The target is acyl carrier protein from Burkholderiales.

Target sequence: MSIPAQGLLADTRNQVHDVITTIMPSLPRAQIDDGRHLKDIGADSVDRVEIIMLLRERMGLSAPMSLFGDVPDIAGLVTLLARLRQEAA

Starting binder sequence: PSPEELEDYVRQQALRLIKEIDPGGTLSLEDVERLVQYFMSLKNNGVPEEEAARKLEEKAEELLRRQ

Backbone model:
């Protein structure tokens, strides 16, 4: 199992946080706990799809939505996206 | 507006309509994405907004019944 480069992880995390605050503007960025699932910070299923669709678009990824259904928390989302970005490079 | 901005507008329309149809958020991520893409396809093929919204609602209700 390969671990994405630290710079790629940090950039991916920043983009994930940017998109979350864009889609959920009432959620302060400081309140985003990567150890929580999106549903646990107040995202409904439509918010989750919108977040994931926008992230895939910004990162140029084509991974199917089904890949994201079992992601346990925001840290897992960041790791998955970073791995997908590394594989697409 | 750019083609990307227009696409974003249509996508946001679809998501707002889906929230109204499924306020409990019970549709799977995959089904929500399919509904968004369906609505965008209707709009890209020139379907008027009222008709596109009605078709989206019909499809979403069908998916909700299957759950």
């Amino acid at each position: 199992m390969s671990i994405p480069a630290q710079g790629l992880l940090a950039d991916t995390r920043n983009q994930v946080h940017d998109v979350i605050t864009t889609i959920m503007p009432s959620l302060p960025r400081a309140q985003i706990d990567d150890g929580r699932h999106l549903k646990d910070i107040g995202a409904d299923s439509v918010d989750r799809v919108e977040i994931i669709m926008l992230l895939r678009e910004r990162m140029g990824l084509s991974a199917p939505m089904s890949l994201f259904g079992d992601v346990p928390d925001i840290a897992g989302l960041v790791t998955l996206l970073a791995r997908l970005r590394q594989e697409a490079a | 507006p750019s083609p990307e901005e227009l696409e974003d507008y249509v996508r946001q329309q679809a998501l707002r309509l889906i929230k109204e149809i499924d306020p409990g958020g019970t549709l799977s991520l995959e089904d929500v994405e399919r509904l968004v893409q369906y609505f965008m396809s209707l709009k890209n093929n020139g379907v008027p907004e009222e008709e596109a919204a009605r078709k989206l609602e019909e499809k979403a209700e069908e998916l909700l019944r299957r759950q």

All structures and binding outcomes described here are computed, and none has been measured.

## Candidate 1

Problem: What do K19M+V32F, in helices 1 and 2, do to the starting binder?

Solution: The candidate ranks far lower, and the starting design remains the current lead. Binder K19 forms salt bridges with target D44 and D47 and rests on target V46, while binder V32 sits against target V49. Methionine removes the charge and phenylalanine adds bulk. Either could be responsible, but the candidate has no reliable pose to inspect.

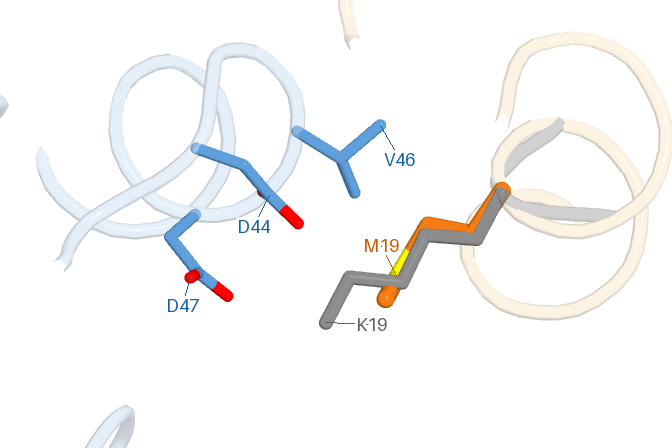
K19M, overlaid on the earlier design's pose near target D44, V46 and D47, with the old side chain gray, the new one orange and target residues blue. Here and below, any dashes link polar atoms that lie close in one sampled model; the description keeps to bonds found in a majority of the models.

## Candidate 2

Problem: How does the binder fare with Q12I+V36T, in helices 1 and 2?

Solution: It underperforms badly in silico and cannot be placed with confidence. Isoleucine cannot make the hydrogen bond from binder Q12 to target E50, and threonine brings a hydroxyl to where binder V36 grazes the nonpolar target M53. Both are plausible mismatches in polarity.

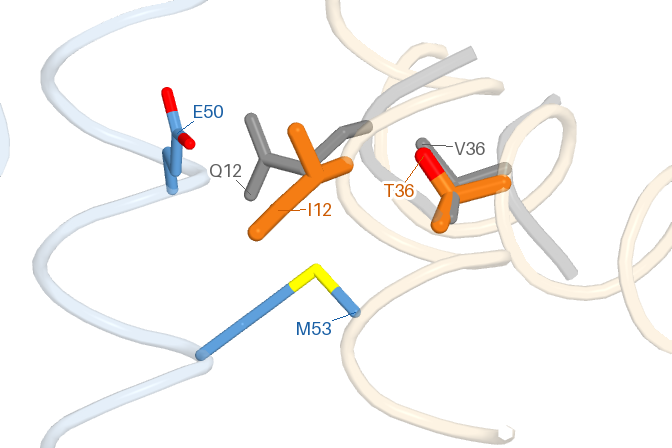
Q12I+V36T beside target E50 and M53.

## Candidate 3

Problem: What follows from shortening side chains in helices 1 and 2 with L15V+I18V+E33A?

Solution: The set is predicted to impair binding severely, leaving the pose uncertain. In the current lead, binder L15 lies against target V46 and E50, and binder I18 brushes target V46. Binder E33 pairs with target R56 and leans on target M65. Lost packing and a lost salt bridge may both contribute.

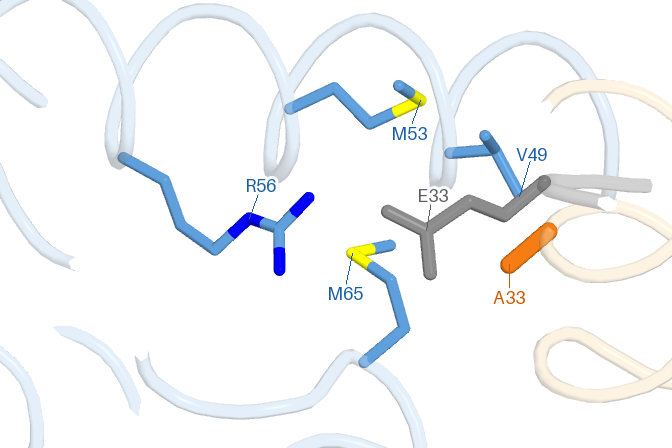
E33A with target V49, M53, R56 and M65.

## Candidate 4

Problem: Where does I18Q+G25Q+L27T, in helix 1 and the following loop, rank?

Solution: It ranks far lower, with no dependable binding geometry. The backbone of binder G25 hydrogen-bonds to target S45, while binder I18 and L27 lightly touch target V46 and S45, respectively. Glycine may permit a turn that glutamine resists, or the polar replacements may loosen the binder's own packing.

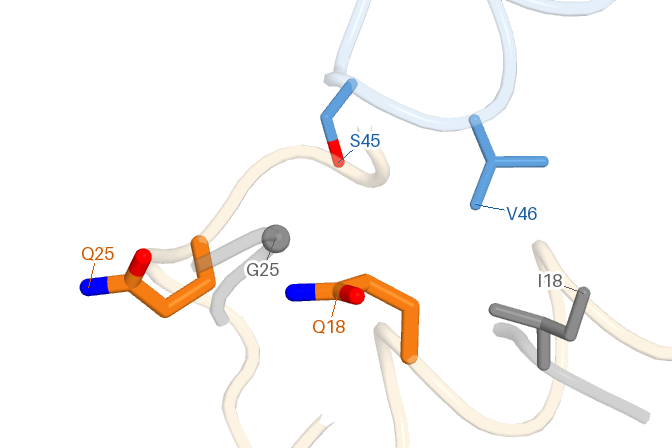
G25Q and I18Q, overlaid on the earlier design's pose, with target S45 and V46.

## Candidate 5

Problem: Does E30Y, in helix 2, help or hurt?

Solution: This candidate is expected to be a much weaker binder. Binder E30 only skims target M65 and S66, and the tyrosine version has no trustworthy pose. Charge or ring size may matter, but such light contacts do not explain so large a drop.

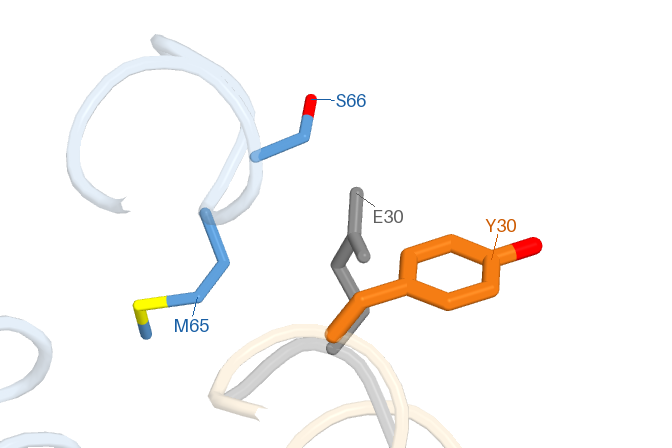
E30Y next to target M65 and S66.

## Candidate 6

Problem: What is the effect of V36L, further along helix 2?

Solution: It is predicted to improve binding, and the candidate becomes the current lead. Binder V36 hardly reaches target M53, whereas L36 packs against it. Leucine's extra carbon probably closes a gap between nonpolar side chains.

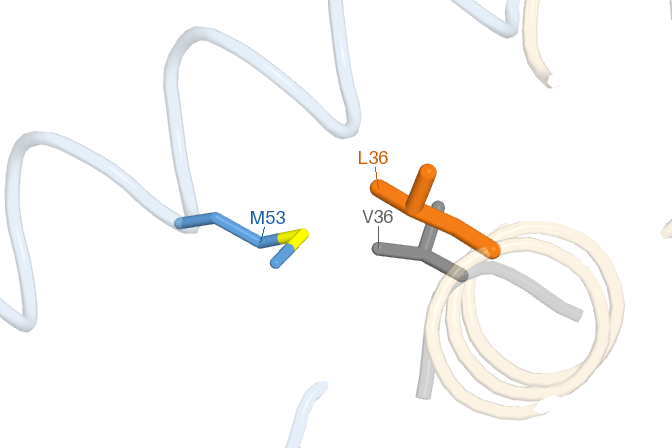
V36L beside target M53.

## Candidate 7

Problem: How does I18A+L29I+V32L, in helices 1 and 2, compare with the current lead?

Solution: It ranks lower and is dropped. Binder A18 gives up a faint contact with target V46. Binder I29 meets target R48, V49, M65 and F68, as leucine does, and binder L32 adds target S45 and V46 to the existing V49 contact. Touching more of the target need not mean fitting better, and the contacts single out no cause.

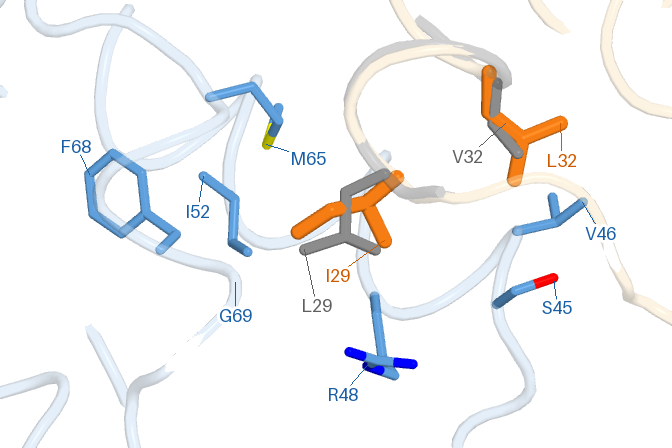
L29I and V32L among target S45, V46, R48, I52, M65, F68 and G69.

## Candidate 8

Problem: What happens with Q12K+S28L, in helix 1 and the loop?

Solution: The candidate outperforms the current lead in silico by a wide margin, and both changes carry forward. The hydrogen bond from binder Q12 to target E50 becomes a salt bridge from K12. Binder position 28 has no lasting target contact before or after. The new charge pair is the likelier explanation, although neither change is tested alone.

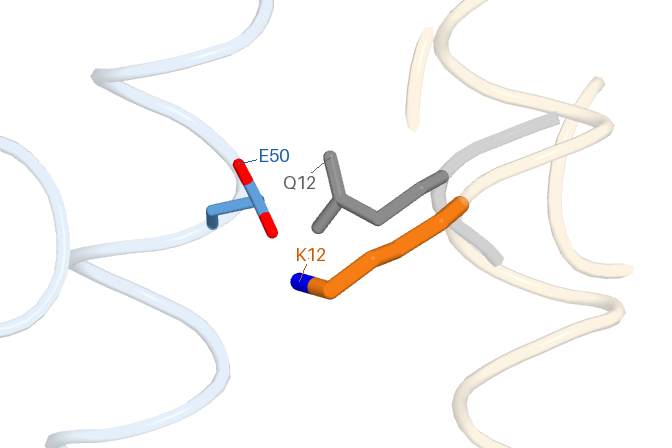
Q12K with target E50.

## Candidate 9

Problem: How does the design respond to L29S+E33W in helix 2?

Solution: Predicted binding is greatly impaired, and no convincing pose emerges. Binder L29 nestles among target R48, V49 and M65, a space that small, polar serine probably fills poorly. Tryptophan cannot reproduce the salt bridge from binder E33 to target R56, and it may crowd target M65.

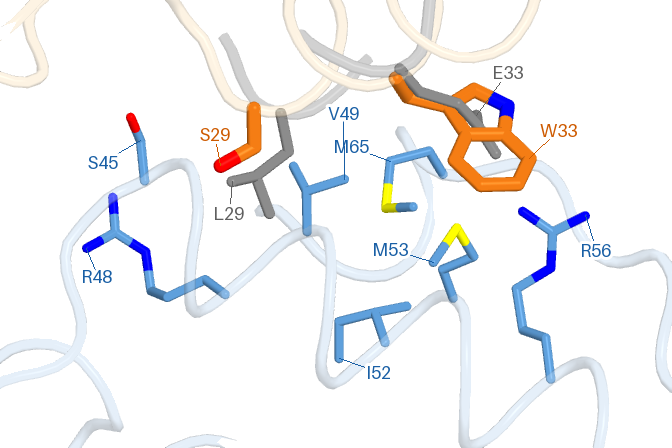
L29S+E33W with target S45, R48, V49, I52, M53, R56 and M65.

## Candidate 10

Problem: Is L17R+D31S+V32I, in helices 1 and 2, expected to bind more strongly or more weakly?

Solution: It is expected to be a stronger binder and takes over as the current lead. Binder I32 keeps valine's contact with target V49 and adds target S45, which binder L29 now also meets. Binder positions 17 and 31 hold no steady contact in either version. A snugger fit around target S45 is plausible, but the credit belongs to the whole set.

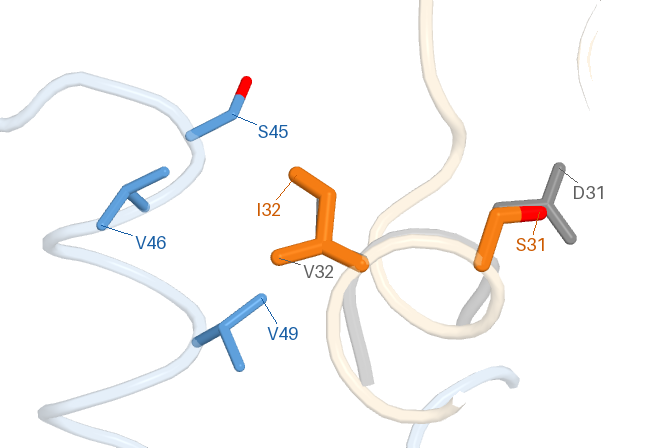
V32I and D31S with target S45, V46 and V49.

## Candidate 11

Problem: What do the adjacent loop changes D22E+P23A bring?

Solution: The pair underperforms in silico. Neither original residue engages the target steadily. Binder E22 now grazes target S45, A23 stays clear, and the salt bridge between binder K12 and target E50 disappears. Altering the loop, including its rigid proline, may shift how the helices sit.

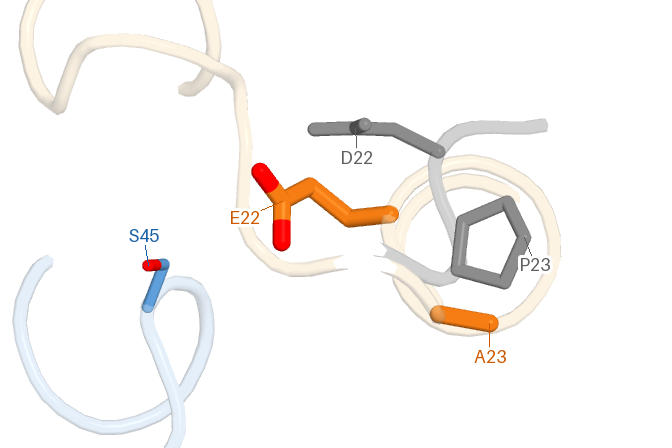
D22E+P23A near target S45.

## Candidate 12

Problem: Where does the binder stand with D22E+E57R, in its loop and helix 3?

Solution: It ranks lower than the current lead. Neither position keeps a target contact before or after. Elsewhere, binder K19 gains a salt bridge with target D47, and binder I32 reaches target V46. These gains leave the decline unexplained.

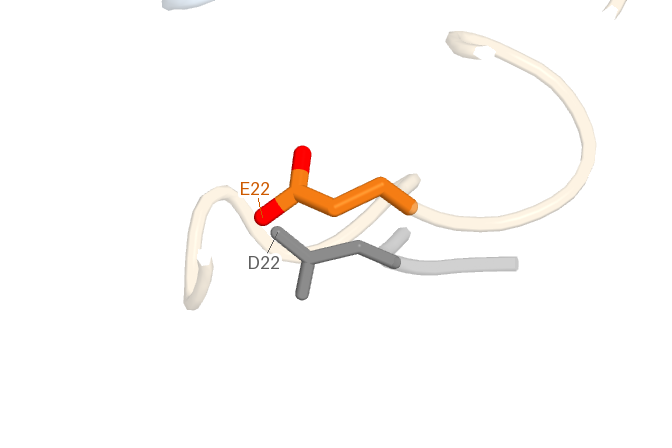
D22E, with no target residue close enough to be drawn.

## Candidate 13

Problem: What does I32M do by itself in helix 2?

Solution: The change is predicted to impair binding, so isoleucine stays. Binder M32 keeps the contacts with target S45 and V49 and adds target V46, but binder L29 loses its packing against target S45. Leucine and phenylalanine here also occur in lower-ranking candidates, which suggests a preference for a compact side chain branched near the backbone.

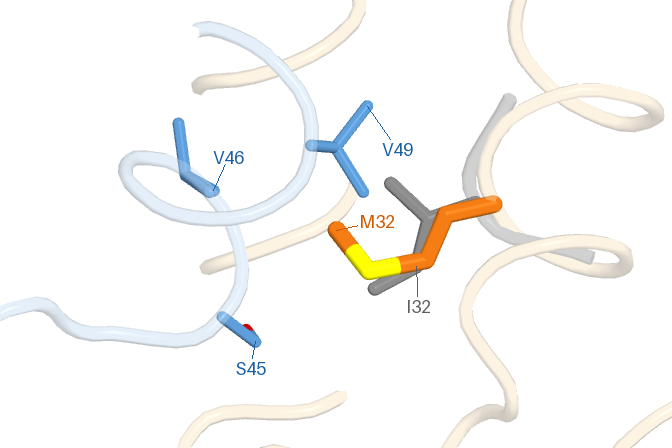
I32M beside target S45, V46 and V49.

## Candidate 14

Problem: How does R11K, an exchange of positive side chains in helix 1, turn out?

Solution: It ranks about the same, and the current lead keeps arginine. Although binder R11 pairs with target E57 in the starting design, by now it only brushes target E50. K11 makes no persistent contact, so there appears to be little to lose.

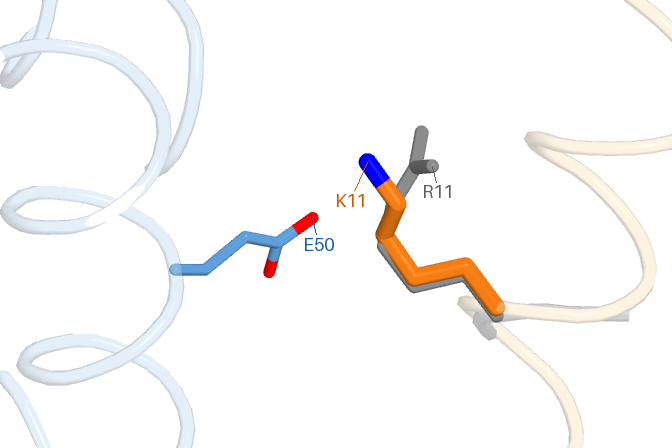
R11K with target E50.

## Candidate 15

Problem: What does the loop change D22E do alone?

Solution: It gives what is expected to be a weaker binder. Neither side chain holds on to the target, and binder K19 gains a salt bridge with target D47, so the contacts offer no explanation. The shorter aspartate may better support the loop's shape.

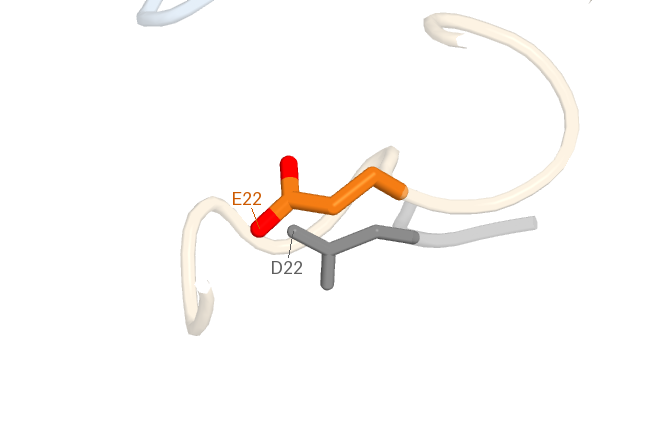
D22E in close-up, with no target residue within drawing distance.

## Candidate 16

Problem: What comes of placing tyrosines in helix 2 with L29Y+E33Y?

Solution: The candidate ranks far lower. Binder Y29 retains target R48, V49 and M65, trades target S45 for I52 and G69, and hydrogen-bonds to the backbone of target M65. Binder Y33 lies on target M65 and S66 but forfeits the salt bridge with target R56. Binder E30 loses its contacts with target M65 and S66, and binder K12 its bridge to target E50. The rings seem to displace interactions worth more than those they add.

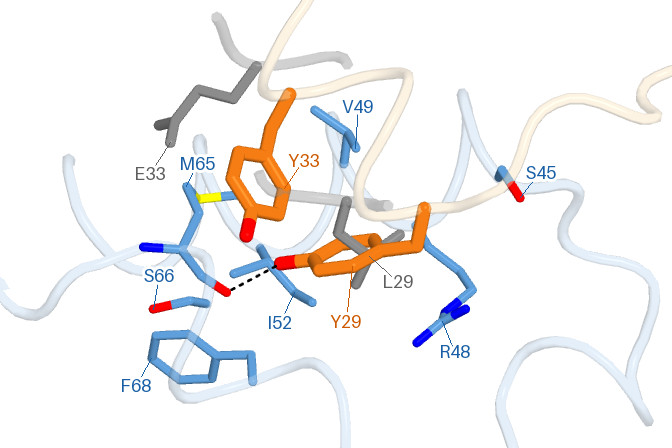
L29Y+E33Y among target S45, R48, V49, I52, M65, S66 and F68.

## Candidate 17

Problem: How does D22E+Q37L, in the loop and helix 2, perform?

Solution: It underperforms the current lead in silico. Binder E22 just reaches target S45, while binder position 37 has no stable contact either way. Binder K19 gains a salt bridge with target D47 as binder K12 loses its own with target E50. Since D22E alone also ranks lower, Q37L cannot be assigned the blame.

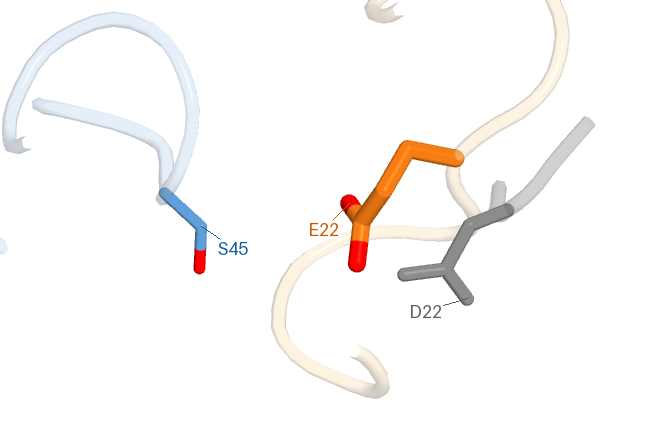
D22E near target S45.

## What this target wants

The best design overall is candidate 10, which carries Q12K+L17R+S28L+D31S+V32I+V36L. It ranks far higher than the start, and its interface is predicted with confidence.

Final binder sequence: PSPEELEDYVRKQALRRIKEIDPGGTLLLESIERLLQYFMSLKNNGVPEEEAARKLEEKAEELLRRQ

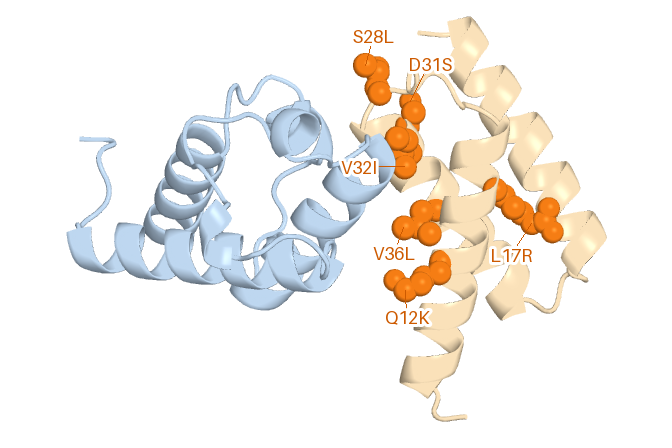
The whole final complex, with the target pale blue, the binder pale orange and side chains that differ from the start as orange spheres.

The predictions favor an aliphatic center flanked by complementary charges. In that center, binder L15 covers target V46 and E50, and binder L29 fits among target S45, R48, V49 and M65. Compact, branched binder I32 meets target S45 and V49, while binder L36 has the length to reach target M53. Of the retained changes, only V36L shows its benefit in isolation.

Around the center, the predictions favor lysines at binder positions 12 and 19, facing target E50 and D44. They also favor glutamates at binder position 33, paired with target R56, and position 30, against target M65 and S66. In the binder's loop, D22 is preferred to glutamate despite lacking a steady target contact, and G25 appears worth keeping.

The predictions disfavor aromatic rings at binder positions 29, 30, 32 and 33, methionine at 32, smaller or polar side chains in the center, and removal of the flanking charges, though much of that evidence comes from combined changes. They favor keeping the packing and charge pairs intact over simply touching more of the target.